# A minibinder against 7-methyl-GTP pyrophosphatase

Our target was 7-methyl-GTP pyrophosphatase from Halobacteriovorax.

Target sequence: MEIILASTSPYRREQLQRIVSDFESLPPGIDEDSFKDSITEPHQLAQKLSYEKARSVLDKRPNAFVIGGDQVLSIEGEILGKPGTEQKATQQLQRLSGKTHQLITATTYMSANFCETITIVAKMKMRSLKSDQIESYIKKEGPLSCCGSYMLERSGIALFESIECEDYTAIIGLPLMSSASVLMKNGLSIF

Starting binder: QLYNFPMPNGRTISMPHPFVEKRYEEWLARRAAAGGAAAADEDSEEEQQEAYLARKMEEFLRRLQ

Folding the sequences together gives this model.
């Protein structure tokens, strides 16, 4: 079975390597901004982007089994992107402080004869943070390229009171428990 | 164009309409092939999830008729 990851994310590639010994990574050939402009519901956006990424690679490699993904951060129905600056990162953390936001991870598994998108939602309950705590965190970690302005894998975990997710690997970018189940259903021997 | 099937484990499975039909028909064929005689004592969570999904697909497909 020829497995292709439709992603340039080094995190998703590292994750998939834990359960698939041989696969190829290809960049998806889609215009993400056009979908982001037209789809404002966070679950639908993540689902649509993950689907279109997988489809774009399958169109080029019709005999492959393709895995595509997308992750959206939603707070009270509003999608948050990457902050890009310290000022915007401060605003995002002020917005998230003391609240529960969602990380919505959609993953599409697609071949000529199979198509399934799985959506996993992580509920991320952030501590109430004082302005100086937010400022110190941003200066320490510099999370300007991360949606929500935190790096969970570093000290960003300390920002949270609790995290609820059925497959915690989805938070990183690719749900490995779901991926293993789908791949085994489609003939991959993992063990 | 994706149709959503919320699952009891908190995940949502989605697919385009032709794959809903295809997956449901394949599930029926597997059940018919099993003939009831292959009742091993293995009831996996995965089989339970697939049966739940098949029921939801059947409901969806009936609405389109």
């Amino acid at each position: 079975m020829e497995i292709i990851l439709a992603s340039t994310s080094p995190y998703r590639r590292e994750q998939l390597q834990r359960i698939v010994s041989d696969f190829e990574s290809l960049p998806p050939g889609i215009d993400e901004d056009s979908f982001k402009d037209s789809i404002t519901e966070p679950h639908q956006l993540a689902q649509k982007l993950s689907y279109e990424k997988a489809r774009s690679v399958l169109d080029k490699r019709p005999n492959a089994f393709v895995i595509g993904g997308d992750q959206v951060l939603s707070i009270e129905g509003e999608i948050l992107g990457k902050p890009g600056t310290e000022q915007k990162a401060t605003q995002q953390l002020q917005r998230l402080s003391g609240k529960t936001h969602q990380l919505i991870t959609a993953t599409t598994y697609m071949s000529a004869n199979f198509c399934e998108t799985i959506t996993i939602v992580a509920k991320m309950k952030m501590r109430s943070l004082k302005s100086d705590q937010i400022e110190s965190y941003i200066k320490k970690e510099g999370p300007l390229s991360c949606c929500g302005s935190y790096m969970l894998e570093r000290s960003g975990i300390a920002l949270f009171e609790s995290i609820e997710c059925e497959d915690y690997t989805a938070i990183i970018g690719l749900p490995l428990m779901s991926s293993a189940s789908v791949l085994m259903k489609n003939g991959l021997s993992i063990f | 164009q994706l149709y959503n099937f919320p699952m009891p484990n908190g995940r949502t499975i989605s697919m385009p309409h032709p794959f809903v039909e295809k997956r449901y028909e394949e599930w029926l064929a597997r059940r018919a092939a099993a003939g009831g005689a292959a009742a091993a004592d293995e009831d996996s969570e995965e089989e339970q999830q697939e049966a739940y999904l098949a029921r939801k697909m059947e409901e969806f497909l009936r609405r389109l008729q």

Every structure and binding change here came from a computational model, and none was measured.

## The binder's second strand and its helices

We began with R11->E. On the binder's second strand, R11 lay against target I118 and I120 and hydrogen-bonded to S178. This candidate was predicted to bind far less avidly than the reference, our best design so far, and the model could not place it reliably. Glutamate probably lacked the reach of arginine, and it brought negative charge near target E166.

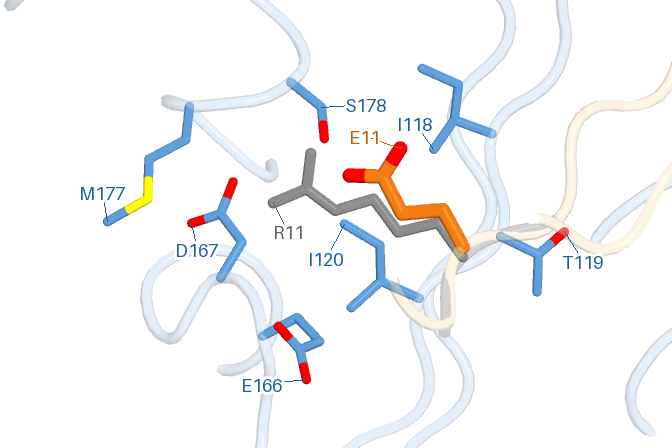
R11->E on the reference pose near target I118, I120, E166 and S178, with the old side chain gray, the new one orange and target residues blue. Only one of the repeated predictions is pictured each time, with dashes for its possible hydrogen bonds; the text goes by what most predictions agree on, which may be fewer bonds.

Next came E45->A, at a second-helix position with no lasting target contact. Expected binding fell sharply, and no dependable complex emerged. The contacts did not explain why.

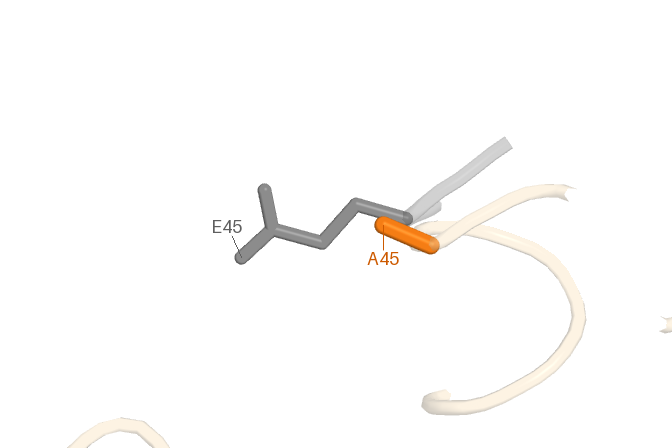
E45->A, with no target residue close enough to draw.

We then combined N9->G, K22->A and E59->A. Binder N9, in a loop, grazed target E166; K22, in the first helix, rested on target N113; and E59, in the second, made no steady contact. Together, the replacements severely compromised predicted affinity and left the pose uncertain. Losing the N113 contact may have mattered, but no single change could be blamed.

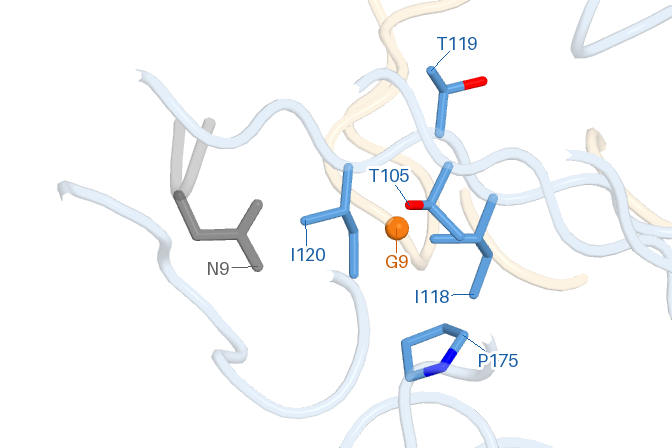
N9->G on the reference pose near target I118, T119 and I120.

Y52->H changed another second-helix residue that did not consistently touch the target. The prediction was a large loss of affinity, without a trustworthy pose. Perhaps the tyrosine supported the binder's own fold, though the interface offered no evidence.

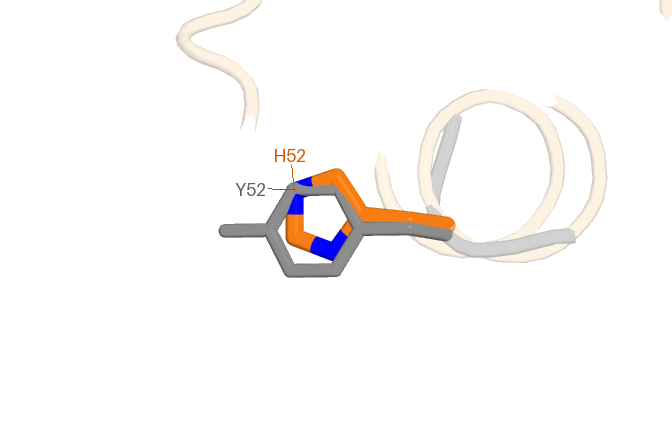
Y52->H on the reference pose, with no target residue close enough to draw.

Now consider N4->A, N9->K and R11->N. Binder N4, on the first strand, brushed target Q47, N9 brushed E166, and R11 met I118, I120 and S178. The model suggested much looser binding and settled on no convincing arrangement. Asparagine, like glutamate, may have been too short at position 11, although the accompanying replacements could also have contributed.

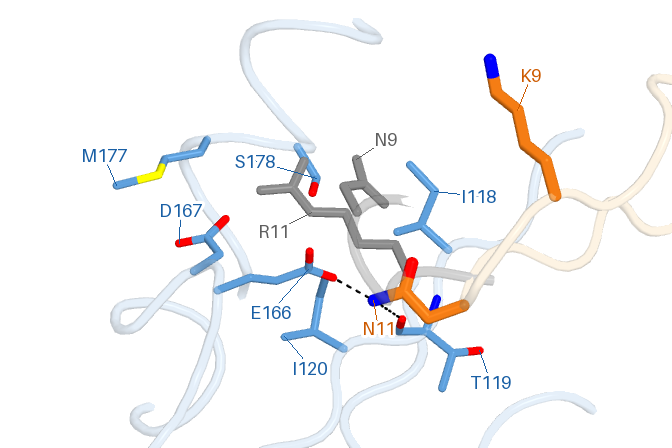
R11->N and N9->K near target I118, I120, E166 and S178.

E21->I altered a first-helix residue with no sustained target contact. The binder bearing it outperformed the reference in predicted binding and became the new reference. The isoleucine made no steady contact either, so any benefit was presumably indirect, perhaps through better packing within the binder.

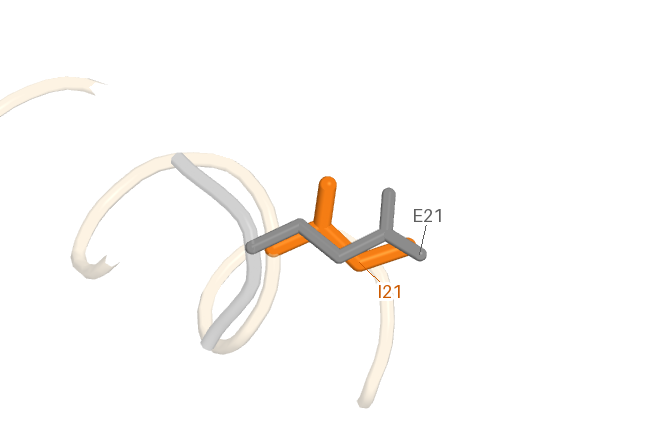
E21->I, with no target residue close enough to draw.

## The strand pairing and its flanks

The next candidate carried L2->E, R11->K and F19->A. Binder L2, near the N-terminus, leaned on target Q47 and Y51, while F19, in the first helix, covered N113, F114 and C115. R11 kept its earlier partners and now also packed against target E166 and formed a salt bridge with it. We could expect this binder to hold the target far less avidly than the reference, and its placement was unreliable. Lysine preserved the charge, but the combination sacrificed arginine's branched hydrogen-bonding group along with hydrophobic surface at positions 2 and 19.

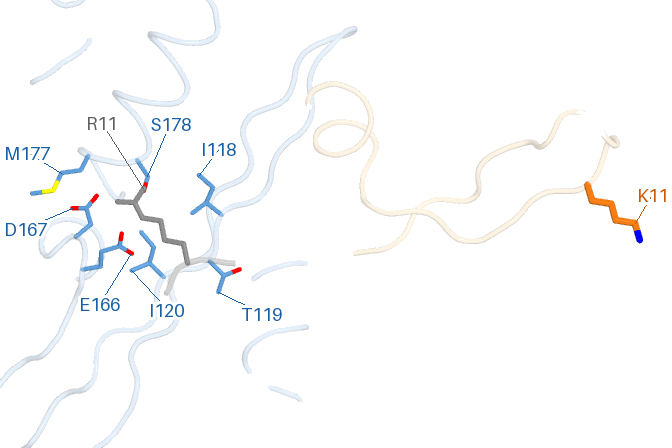
R11->K on the reference pose near target I118, I120, E166 and S178.

We turned to T12->I, E47->A and K56->R. Binder T12 paired with target T119 through a backbone hydrogen bond, whereas binder E47 and K56, in the second helix, had no regular target partners. Binding was expected to increase, and all three replacements entered the reference. I12 kept the backbone bond and added side-chain packing against T119; the other two still made no steady contact. Isoleucine suits a strand and offers more nonpolar surface than threonine, which made it a plausible contributor, though it was not tested alone.

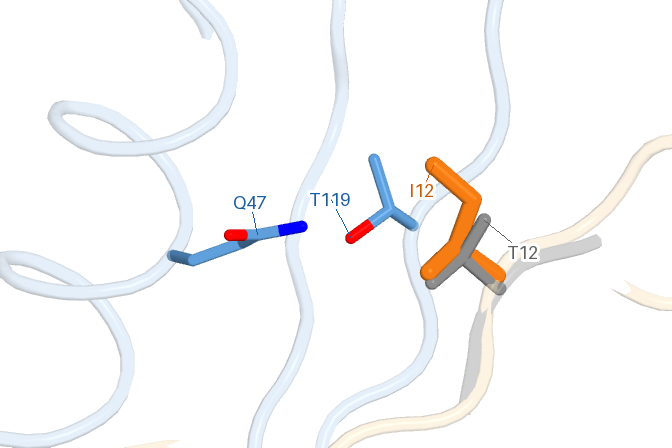
T12->I near target Q47 and T119.

E46->R reversed a charge in the second helix, where the glutamate lightly touched target K185. Computed affinity was badly compromised, and the model found no credible pose. Repulsion between arginine and K185 was a reasonable suspect, although the original contact had been faint.

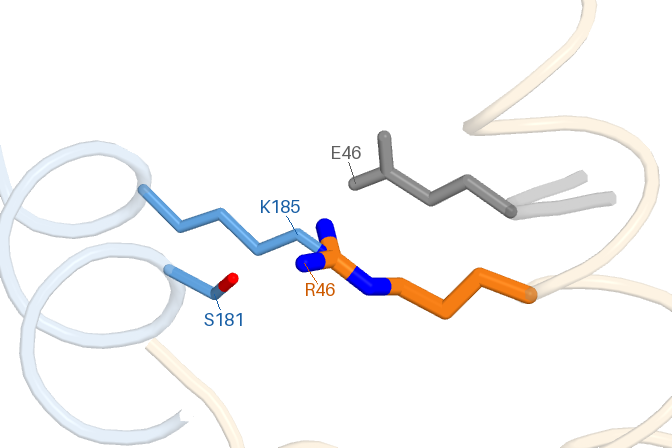
E46->R on the reference pose near target S181 and K185.

Then came L2->R, I13->V and P16->S. Binder L2 lay on target Q47 and Y51, I13 on the strand met E116, and P16 in the following loop sat against Y51 and C115. The predicted outcome was a large loss of affinity, with no well-defined complex. Both binder residues that touched Y51 had become polar, which may have spoiled the packing around its ring.

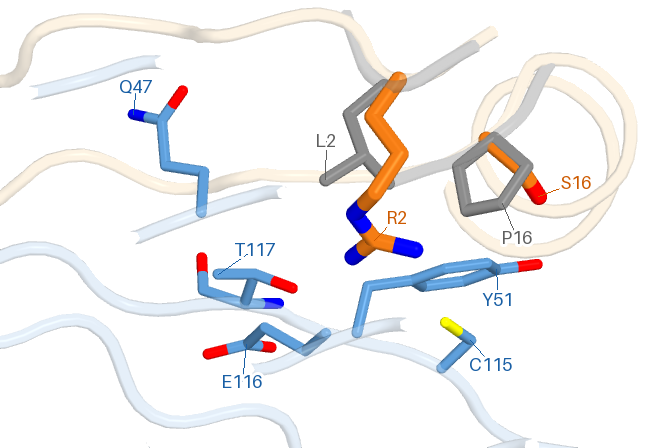
L2->R and P16->S on the reference pose near target Q47, Y51 and C115.

Another candidate joined L2->M, I13->V and E46->D, at binder positions touching target Q47 and Y51, E116, and, faintly, K185, respectively. The modeled complex suggested looser binding than the reference. M2 retained Y51 but lost Q47, V13 still met E116, and D46 grazed target S181 instead of K185. These conservative replacements preserved a pose but apparently fitted less well. Since V13 appeared here too, it was unlikely by itself to have cost the previous candidate its pose.

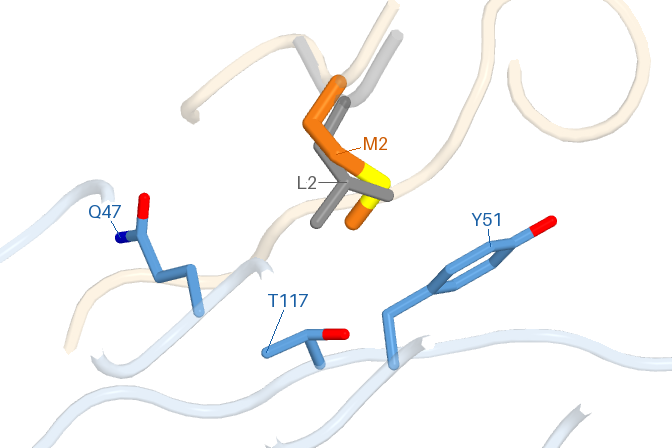
L2->M near target Q47, Y51 and T117.

## The first helix and the surface around target C115

H17->L and V20->I in the first helix came with A39->P in a loop. None of the original residues steadily touched the target. This binder outperformed the reference in the prediction, and we carried all three replacements forward. The new residues also lacked steady contacts. Firmer internal packing or a stiffer loop might have helped, but the interface could not account for the gain.

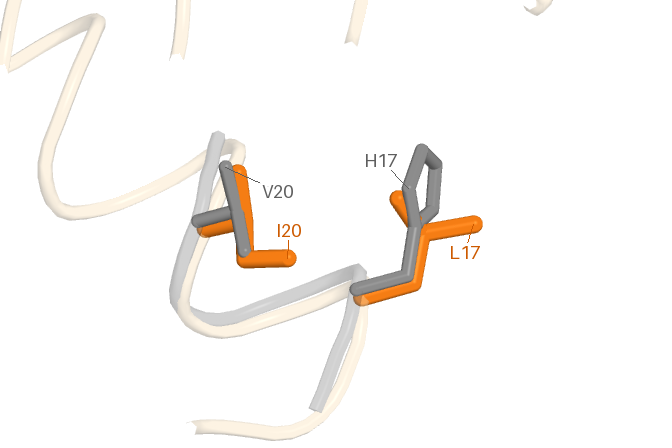
H17->L and V20->I, with no target residue close enough to draw.

We next tried R11->P, F19->H and P39->A. Binder R11 engaged target I118, E166 and S178, F19 covered N113 through C115, and P39 had no stable partner. The candidate was expected to bind much less avidly than the reference and could not be positioned with confidence. Proline removed both arginine's side-chain chemistry and a backbone NH, potentially distorting the strand, while histidine made position 19 more polar. Their effects could not be separated from the reversal at position 39.

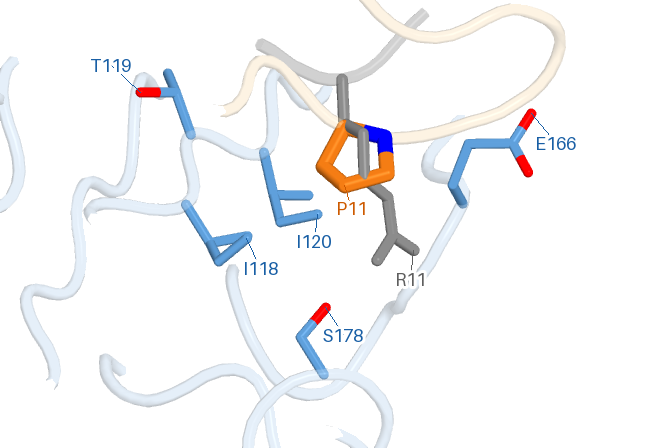
R11->P near target I118, E166 and S178.

M15->Y, P16->Y and F19->Y clustered tyrosines where the strand led into the helix. Binder M15 had skimmed target C115, P16 had met Y51 and C115, and F19 had spanned N113 through C115. Predicted binding decreased relative to the reference. Y15 packed against and hydrogen-bonded to target E116, but Y16 lost C115 and Y19 lost N113. Elsewhere, binder L2 left target Y51, N4 gained a hydrogen bond to Q47, and K22 traded packing on N113 for a bond to its backbone. The added bulk may have shifted the fit at a cost that new hydrogen bonds did not repay.

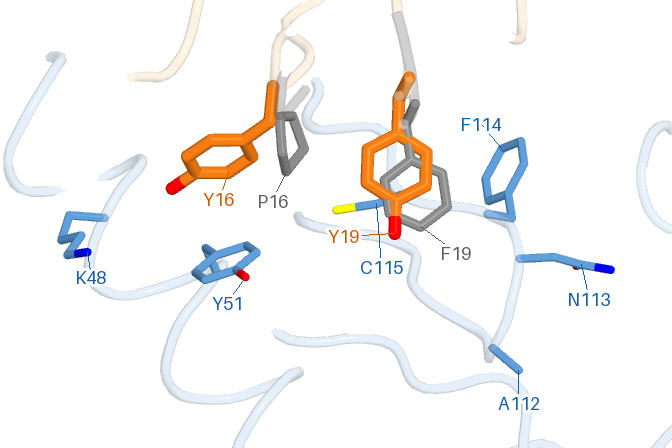
F19->Y and P16->Y near target Y51, N113, F114 and C115.

Now take P16->A, R23->E and E50->S. Binder P16 rested on target Y51 and C115. R23, in the first helix, formed a salt bridge with target E116 but sat near the like charge of K185, which binder E50 just reached. The combination greatly compromised modeled affinity. E23 formed a salt bridge with K185 in place of the one to E116, while A16 and S50 made no steady contact. Relieving the repulsion apparently could not offset the lost interactions.

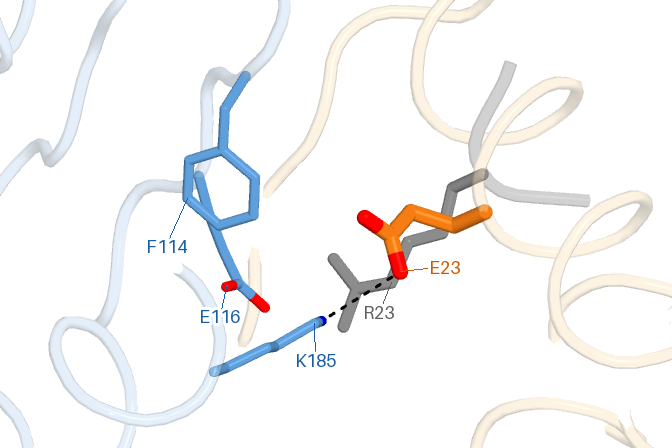
R23->E near target F114, E116 and K185.

We also examined L2->N, M15->A and F19->L. Binder L2 contacted target Q47 and Y51, M15 lightly met C115, and F19 lay across N113 through C115. The forecast was a large loss of affinity, with the pose unresolved. Each replacement reduced nonpolar surface, which probably weakened the packing on this side of the interface.

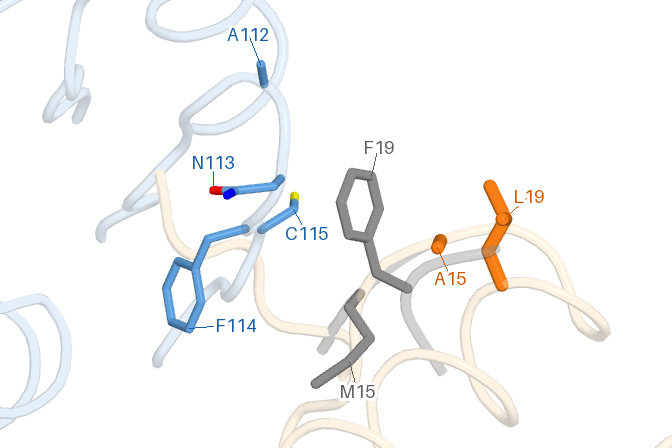
F19->L and M15->A on the reference pose near target N113, F114 and C115.

I12->V and S14->G were combined with E50->K. Binder I12 and S14 made backbone hydrogen bonds to target T119 and T117, respectively, I12 also packed on T119, and E50 grazed K185. The modeled complex suggested far looser binding than the reference. The backbone bonds survived, but V12 lost the packing and K50 had no steady partner. Binder L2 gained contact with target T117, N4 hydrogen-bonded to Q47, and K22 again exchanged packing on N113 for a backbone bond. Reduced packing, a more flexible strand and positive charge toward K185 could each have contributed.

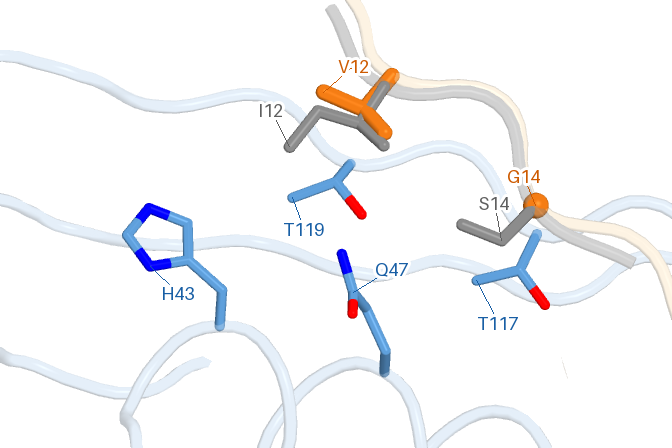
I12->V and S14->G near target Q47, T117 and T119.

## What the interface asked of a binder

The best design overall carried T12->I, H17->L, V20->I, E21->I, A39->P, E47->A and K56->R. It had a confidently modeled interface and was predicted to bind far better than the start.

Final binder: QLYNFPMPNGRIISMPLPFIIKRYEEWLARRAAAGGAAPADEDSEEAQQEAYLARRMEEFLRRLQ

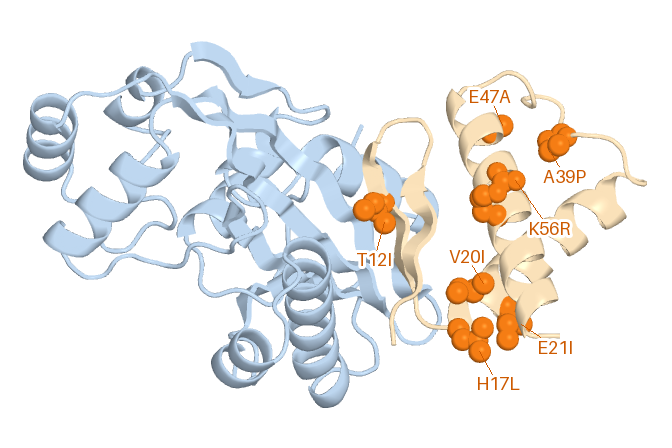
The whole final complex, with the target pale blue, the binder pale orange and side chains that differ from the start as orange spheres.

The predictions favored a binder strand paired with target T117 and T119 through positions 14 and 12, with isoleucine at 12 adding packing and I13 resting on target E116. They favored arginine at 11, long enough to lie on target I118 while reaching E166 and S178. Beside the strand, they preferred nonpolar side chains: leucine at 2 for target Q47 and Y51, proline at 16 for Y51 and C115, and phenylalanine at 19 for N113 through C115. Binder K22 on target N113 and R23 paired with E116 completed the surface. Much of this evidence came from combined replacements, so individual preferences remained tentative.

Away from the target, the predictions favored a more hydrophobic first helix and keeping binder E45 and Y52. They argued against replacing R11, putting polar or smaller residues on the nonpolar contacts, crowding that patch with tyrosines, loosening the strand, or adding positive charge near target K185.